User: How does this starting nanobody sit on its target, a rhodanese domain-containing protein from Saccharomycetales?

Target: MSKPTVISPAILKSWLDSPSATLKVVVIDVRDEDRYGGHIRNSVNVPSSTFISAIPNLADQLQQTQARRIVFHCQLSQVRGPSCAGAYFRHIYGTPLQQEQEIYILQGGFSEWARQYGRENSVTENYKPQLYEQL

Starting nanobody: QVQLAETGGGLVQPGGARTLSCAASESIYSMLRLGWYRQAPGKPRELVAEIDLVDRTNYGDSLKGRFTISRDNAANTVNLQMNNLAPEDTALYYCNALAFGGPIQVDYWGQGTQVTVSS

The predicted pose of the binder on its target:
Amino acid sequence: MSKPTVISPAILKSWLDSPSATLKVVVIDVRDEDRYGGHIRNSVNVPSSTFISAIPNLADQLQQTQARRIVFHCQLSQVRGPSCAGAYFRHIYGTPLQQEQEIYILQGGFSEWARQYGRENSVTENYKPQLYEQL
Amino acid sequence: QVQLAETGGGLVQPGGARTLSCAASESIYSMLRLGWYRQAPGKPRELVAEIDLVDRTNYGDSLKGRFTISRDNAANTVNLQMNNLAPEDTALYYCNALAFGGPIQVDYWGQGTQVTVSS
């Protein structure tokens, strides 16, 4: 498994629209107190402020779910998302999970996701347009 | 694919306590989220409590901190401790799990257990 890979919202959307039993997707939202105005449907929130201490438990439980594609994001995916994805990758490096899991970063974070898919209830929950569609 | 079975319901006096238990047909560690919901007659189903992959808990606002969700690893159950019960807590209580049902993530539900707080 190579280093974490950046993917577009459209790619993640296509995975969520056409699920695969062998390429199960779990989205990890590492936003902290700024996690408001919606989230990607069924995503798991593991705040960046406590992410490092959560990694061992998260990795064990993701293994139990047989998740294959682990997609990390924050609000913009410029700092927290990539940092958490990197820390997670380092945890699984040299273990069996490295060969079982693919680590991704969602380009543009929730902000870009909301711009494209915020109003689509099939992939976005609890969306509040006033928080993402105002100046 | 995932089967959930609630136990522990019944009639309880005001001010009383009760523990609900939800047994799962698969390991609770393979589940993305576990929770309890309730529905009183003529009302929408509402969140009571949930617990996620990293054991973070969330509770419905109407519960005022009286309820506690927990996992029991040995029994493979998710439990709801309810304290200081009042007539407004009367409802059908449902166990919920979010898990993979083949390729997709699916919410699985139990059949529910009735809790009735006498007036």

Model: All structures and binding outcomes here are computer predictions, not measurements. Numbering runs sequentially along each chain. The nanobody's CDR1 lies against the target helix bearing Gln61, Gln64 and Thr65. CDR2 covers the target strand from Val44 to Val46, and CDR3 reaches target Asn42 and the stretch from Pro19 to Val26.

User: Binder Phe100, in CDR3, rests on target Lys24, Val26 and Thr65. My colleague thinks F100R binds more poorly. Is that true?

Model: Yes, predicted binding is far worse, with no reliable pose. Arginine probably suits neither the greasy valine nor the positive lysine.

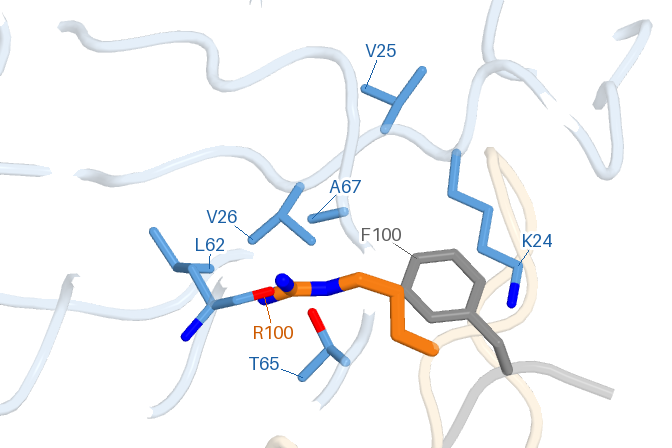
F100R laid onto the earlier pose near target Lys24, Val26 and Thr65, with the old side chain gray, the new orange and target residues blue. Only one of the repeated predictions is pictured each time, with dashes for its possible hydrogen bonds; the text follows the consensus of the predictions, so the two can differ.

User: Binder Tyr29, in CDR1, lies against target Gln61 and Gln64. Is Y29G likely to be harmful?

Model: No, it is predicted to help, giving the best design so far. Glycine only grazes those glutamines, and binder Leu53 loses its backbone hydrogen bond to Gln61. The contacts don't explain the gain.

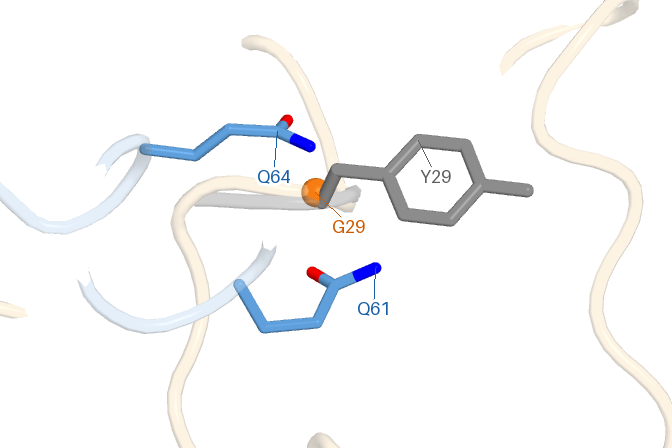
Y29G beside target Gln61 and Gln64.

User: Keeping Gly29, what is the expected effect of F100N, at the ring covering target Lys24, Val26 and Thr65?

Model: It is expected to diminish binding sharply, and no dependable pose emerges. Both polar replacements fare badly, suggesting this patch needs hydrophobic cover.

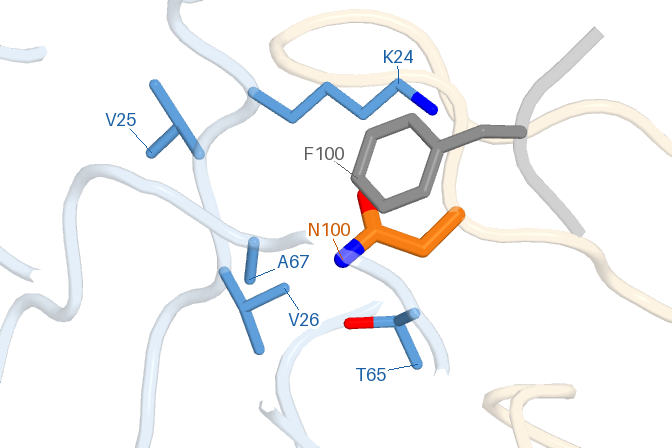
F100N laid onto the earlier pose near target Lys24, Val26 and Thr65.

User: Binder Val54, in CDR2, contacts target Val46 and Leu58. State whether V54A is favourable or unfavourable.

Model: Unfavourable, as modelled. Alanine merely brushes target Val44, Val46 and Gln61, so in this design the shorter side chain probably gives up useful packing.

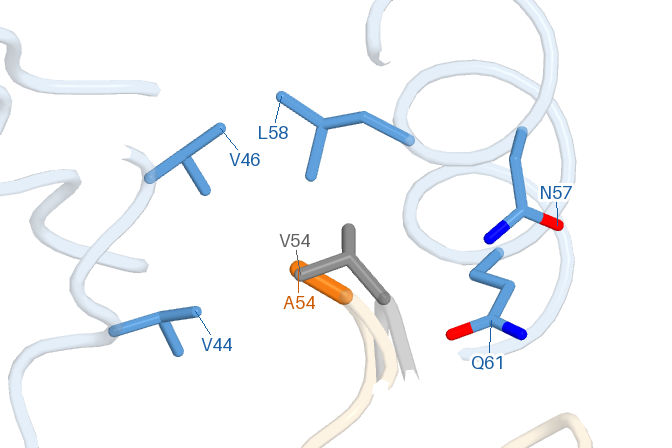
V54A near target Val44, Val46, Leu58 and Gln61.

User: Binder Ser30, in CDR1, sits against target Gln64. Does S30Y bind more poorly than the best design so far?

Model: Yes, far more poorly in the prediction, with no trustworthy pose. The ring may be too bulky so near the helix.

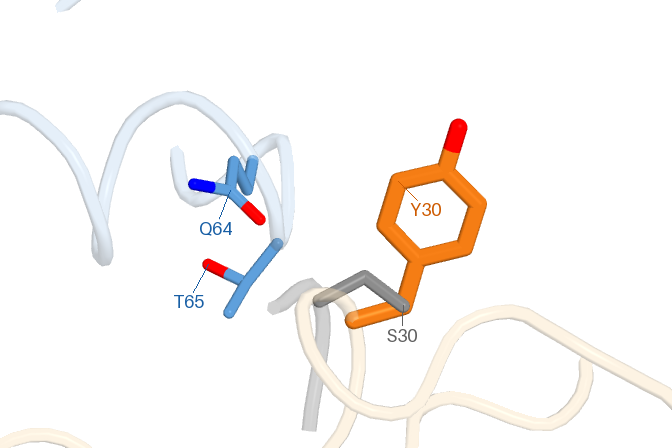
S30Y beside target Gln64 and Thr65.

User: Is S30H, at that same contact with Gln64, likely to hurt?

Model: Yes, likely harmful, though less so than tyrosine. Histidine still meets Gln64, but may also crowd the site.

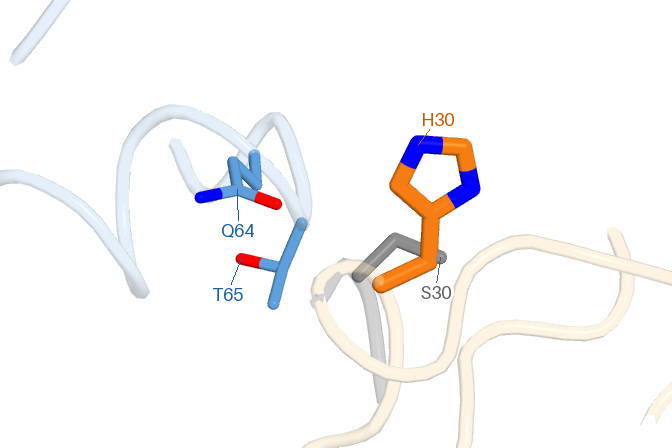
S30H beside target Gln64 and Thr65.

User: What should I expect from S30T, again opposite Gln64?

Model: Weaker predicted binding. Threonine only skims target Gln64 and Thr65, and binder Leu32 loses contact with target Val26. Even one extra methyl group seems to shift the loop.

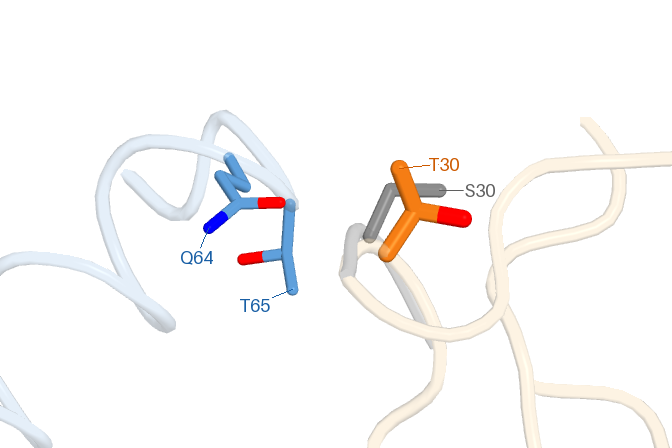
S30T beside target Gln64 and Thr65.

User: Binder Asp52, in CDR2, grazes target Val44 and Asn45. Is D52H favourable or unfavourable?

Model: Favourable in the prediction, making this the best design so far. Histidine itself only brushes target Ser43 and Val44, but binder Leu53 now reaches target Leu58, and binder Val54 reaches target Ala54 and Asn57. Removing the negative charge may let CDR2 settle closer.

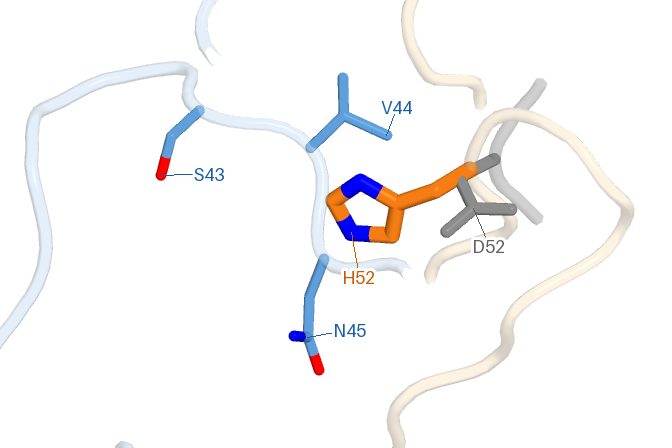
D52H beside target Ser43, Val44 and Asn45.

User: His52 stays, then. Binder Leu32, in CDR1, contacts target Val26 and Thr65. Is my colleague right that L32R weakens binding?

Model: Yes, predicted binding falls steeply, with no reliable pose. The mutation probably forces a charge into the hydrophobic patch shared with binder Phe100.

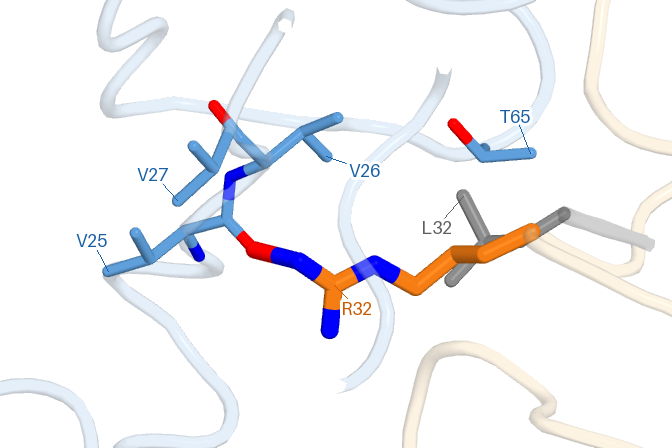
L32R near target Val25, Val26, Val27 and Thr65.

User: Binder Ser27, in CDR1, just reaches target Gln64. Is S27A likely to be harmful?

Model: No, likely neutral, so the best design so far keeps serine. Alanine makes no lasting target contact, suggesting this peripheral hydroxyl contributes little.

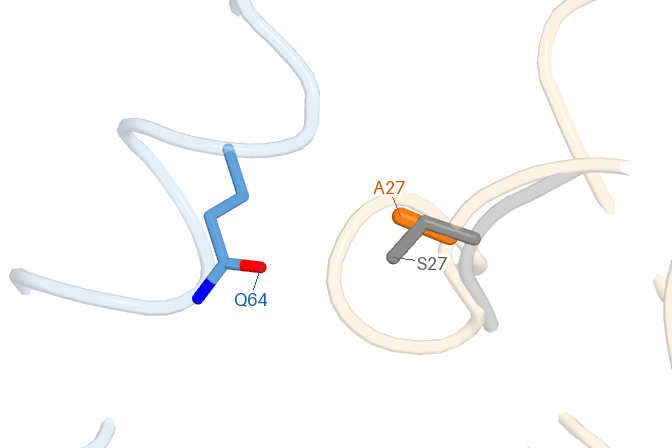
S27A near target Gln64.

User: Binder Gly102, in CDR3, lightly touches target Ala21 and Lys24. What is the expected effect of G102W?

Model: It is expected to diminish binding greatly, leaving no credible pose. Tryptophan may not fit, or the loop may need glycine's backbone freedom.

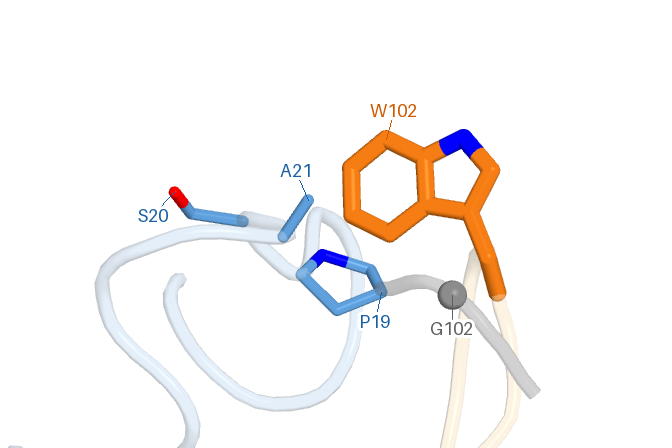
G102W near target Pro19, Ser20 and Ala21.

User: Binder Val54 now contacts target Val46, Ala54, Asn57 and Leu58, with a backbone hydrogen bond to Gln61. Is V54A favourable here?

Model: Favourable this time, by prediction, and it becomes the best design so far. Alanine keeps the hydrogen bond but loses the packing, so contacts don't explain the gain. Only D52H separates this from the earlier V54A design, suggesting that position 52 changes what fits at 54.

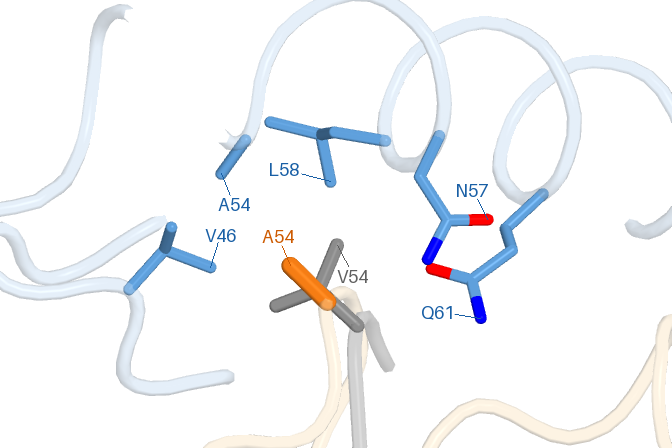
V54A near target Val46, Ala54, Asn57, Leu58 and Gln61.

User: The binder's new Ala54 holds that backbone bond to target Gln61. Does A54S bind more poorly?

Model: Yes, predicted binding is much poorer, with no dependable pose. A hydroxyl is probably costly to bury near the target's Val46 and Leu58.

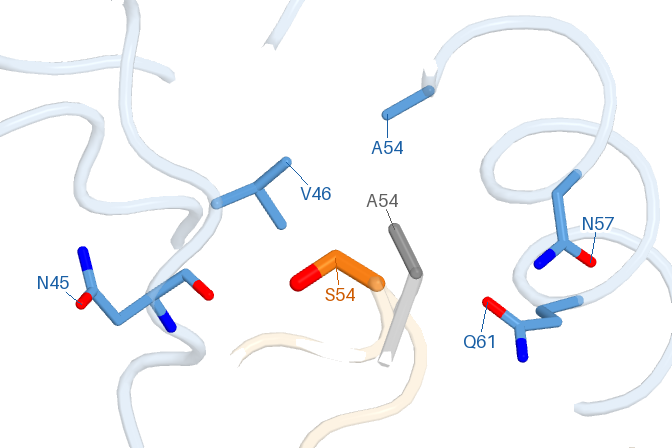
A54S laid onto the earlier pose near target Val46, Ala54, Asn57 and Gln61.

User: Binder Gly29 only skims target Gln61 and Gln64. Is G29Y, restoring the original residue, likely to be harmful?

Model: No, likely beneficial, and this is now the best design so far. Tyrosine lies against target Asp60, Gln61 and Gln64, hydrogen bonding to Asp60 and, through its backbone, to Gln61. Binder Leu32 trades target Thr65 for Val44, and binder Arg56 gains a salt bridge to target Asp32. With His52 and Ala54 in the binder, the ring apparently finds a better seat than before.

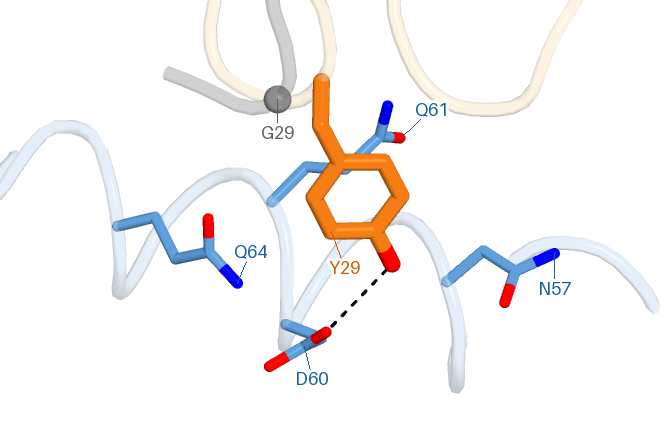
G29Y beside target Asp60, Gln61 and Gln64.

User: With Tyr29 engaging target Asp60, Gln61 and Gln64, what is expected of Y29D?

Model: Diminished binding is expected. Aspartate only grazes the glutamines, and binder His52 loses its packing against target Asn45. The short acid lacks the ring's reach and may be repelled by Asp60.

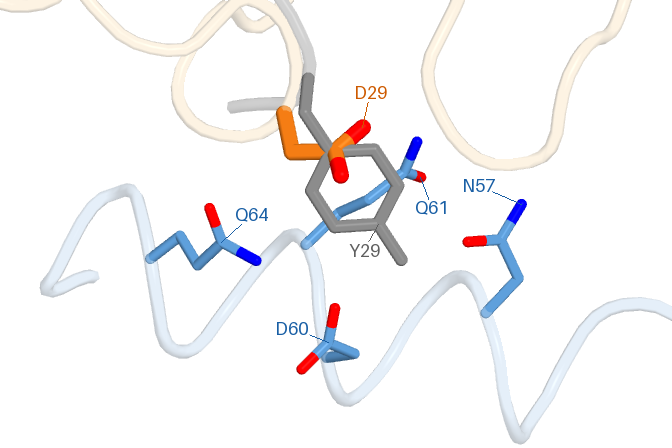
Y29D beside target Asp60, Gln61 and Gln64.

User: Binder Ser30 still sits against target Gln64. State whether S30D is favourable.

Model: Strongly unfavourable, as computed. Aspartate keeps that contact, so the contacts don't account for the drop. Every replacement tried is larger than serine, which suggests tight space, and charge may add a penalty.

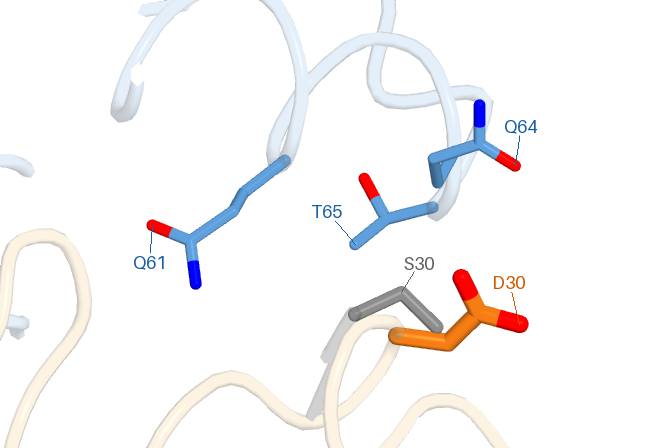
S30D beside target Gln61, Gln64 and Thr65.

User: Binder Leu98, in CDR3, leans on target Asn42. My colleague expects L98V to bind more poorly. Is that so?

Model: Yes, the prediction agrees. Valine still meets Asn42, and salt bridges appear from binder Arg33 to target Glu125 and from binder Asp107 to target Arg41. The contacts don't explain the loss, though leucine's length may fill the space better.

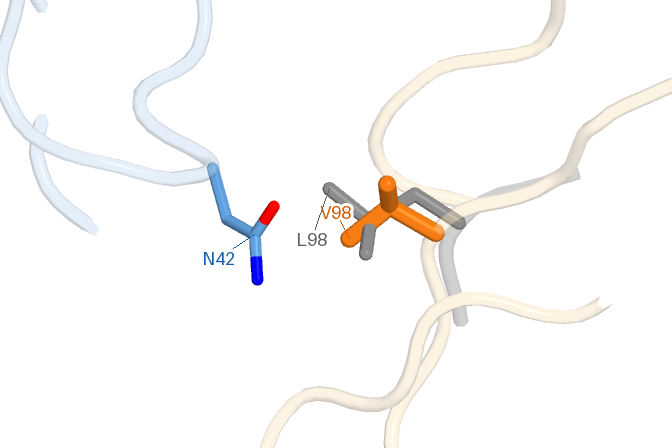
L98V beside target Asn42.

User: Binder Arg56, in CDR2, forms a salt bridge with target Asp32, hydrogen bonds to Asn45 and rests on Asn45 and Pro47. Binder Gly101, in CDR3, has no lasting target contact. Is R56Y+G101L likely to be harmful?

Model: No, likely beneficial, giving the best design so far. Tyr56 loses both polar bonds but still covers Asn45 and Pro47, Leu101 makes no consistent target contact, and binder Ala54 gains contact with target Leu58. Aromatic rings often sit well on proline, and leucine might stiffen CDR3, but neither mutation is tested alone, so neither can take the credit.

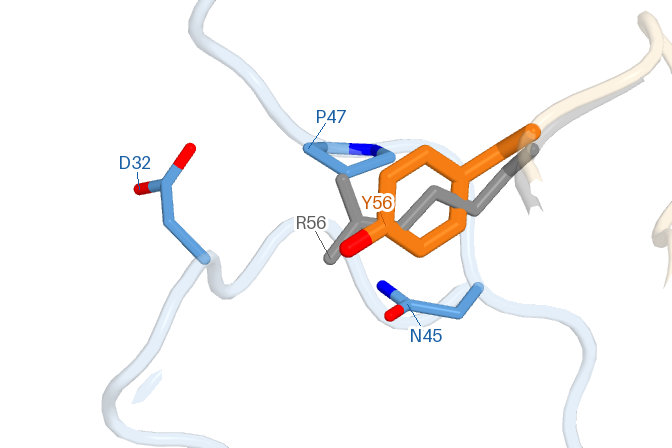
R56Y near target Asp32, Asn45 and Pro47.

User: Which design is best overall?

Model: That last one, D52H+V54A+R56Y+G101L relative to the start. It has a confidently modelled interface and far better predicted binding than the starting nanobody.

Final nanobody: QVQLAETGGGLVQPGGARTLSCAASESIYSMLRLGWYRQAPGKPRELVAEIHLADYTNYGDSLKGRFTISRDNAANTVNLQMNNLAPEDTALYYCNALAFLGPIQVDYWGQGTQVTVSS

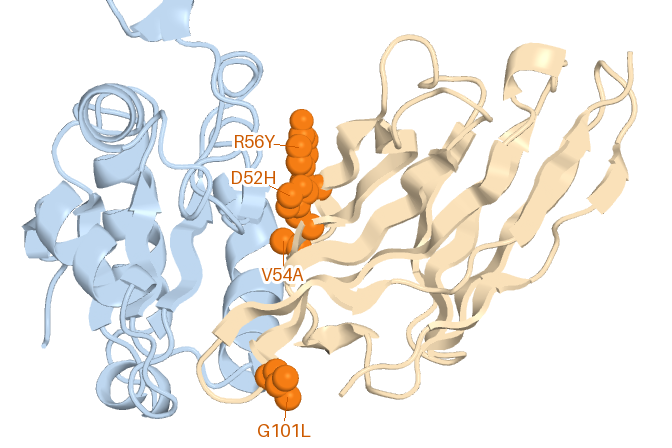
The final complex, with the target pale blue, the binder pale orange and side chains that differ from the start as orange spheres.

User: What does this target want from a binder?

Model: The predictions favor hydrophobic cover over target Val26, from binder Leu32 and Phe100. Along the target helix, they favor small Ser30 against Gln64 and, once CDR2 carries His52 and Ala54, Tyr29 reaching Asp60.

In CDR2, they favor His52 against target Val44 and Asn45, paired with small, nonpolar Ala54 near target Leu58. Binder Tyr56, over target Pro47, is supported only together with Leu101. In CDR3, they favor leucine over valine at 98, against target Asn42.

Binder Leu53 also lies against target Val44 and Leu58, Pro103 and Ile104 meet target Pro19, and Gln105 hydrogen bonds to the backbone of target Val25, though these positions are never varied.

On the binder, the predictions argue against arginine at 32, polar or charged residues at 100, larger side chains at 30, aspartate at 29, serine at 54 and tryptophan at 102. Preferences at 29 and 54 reverse as other positions change, so those are best judged alongside their neighbours.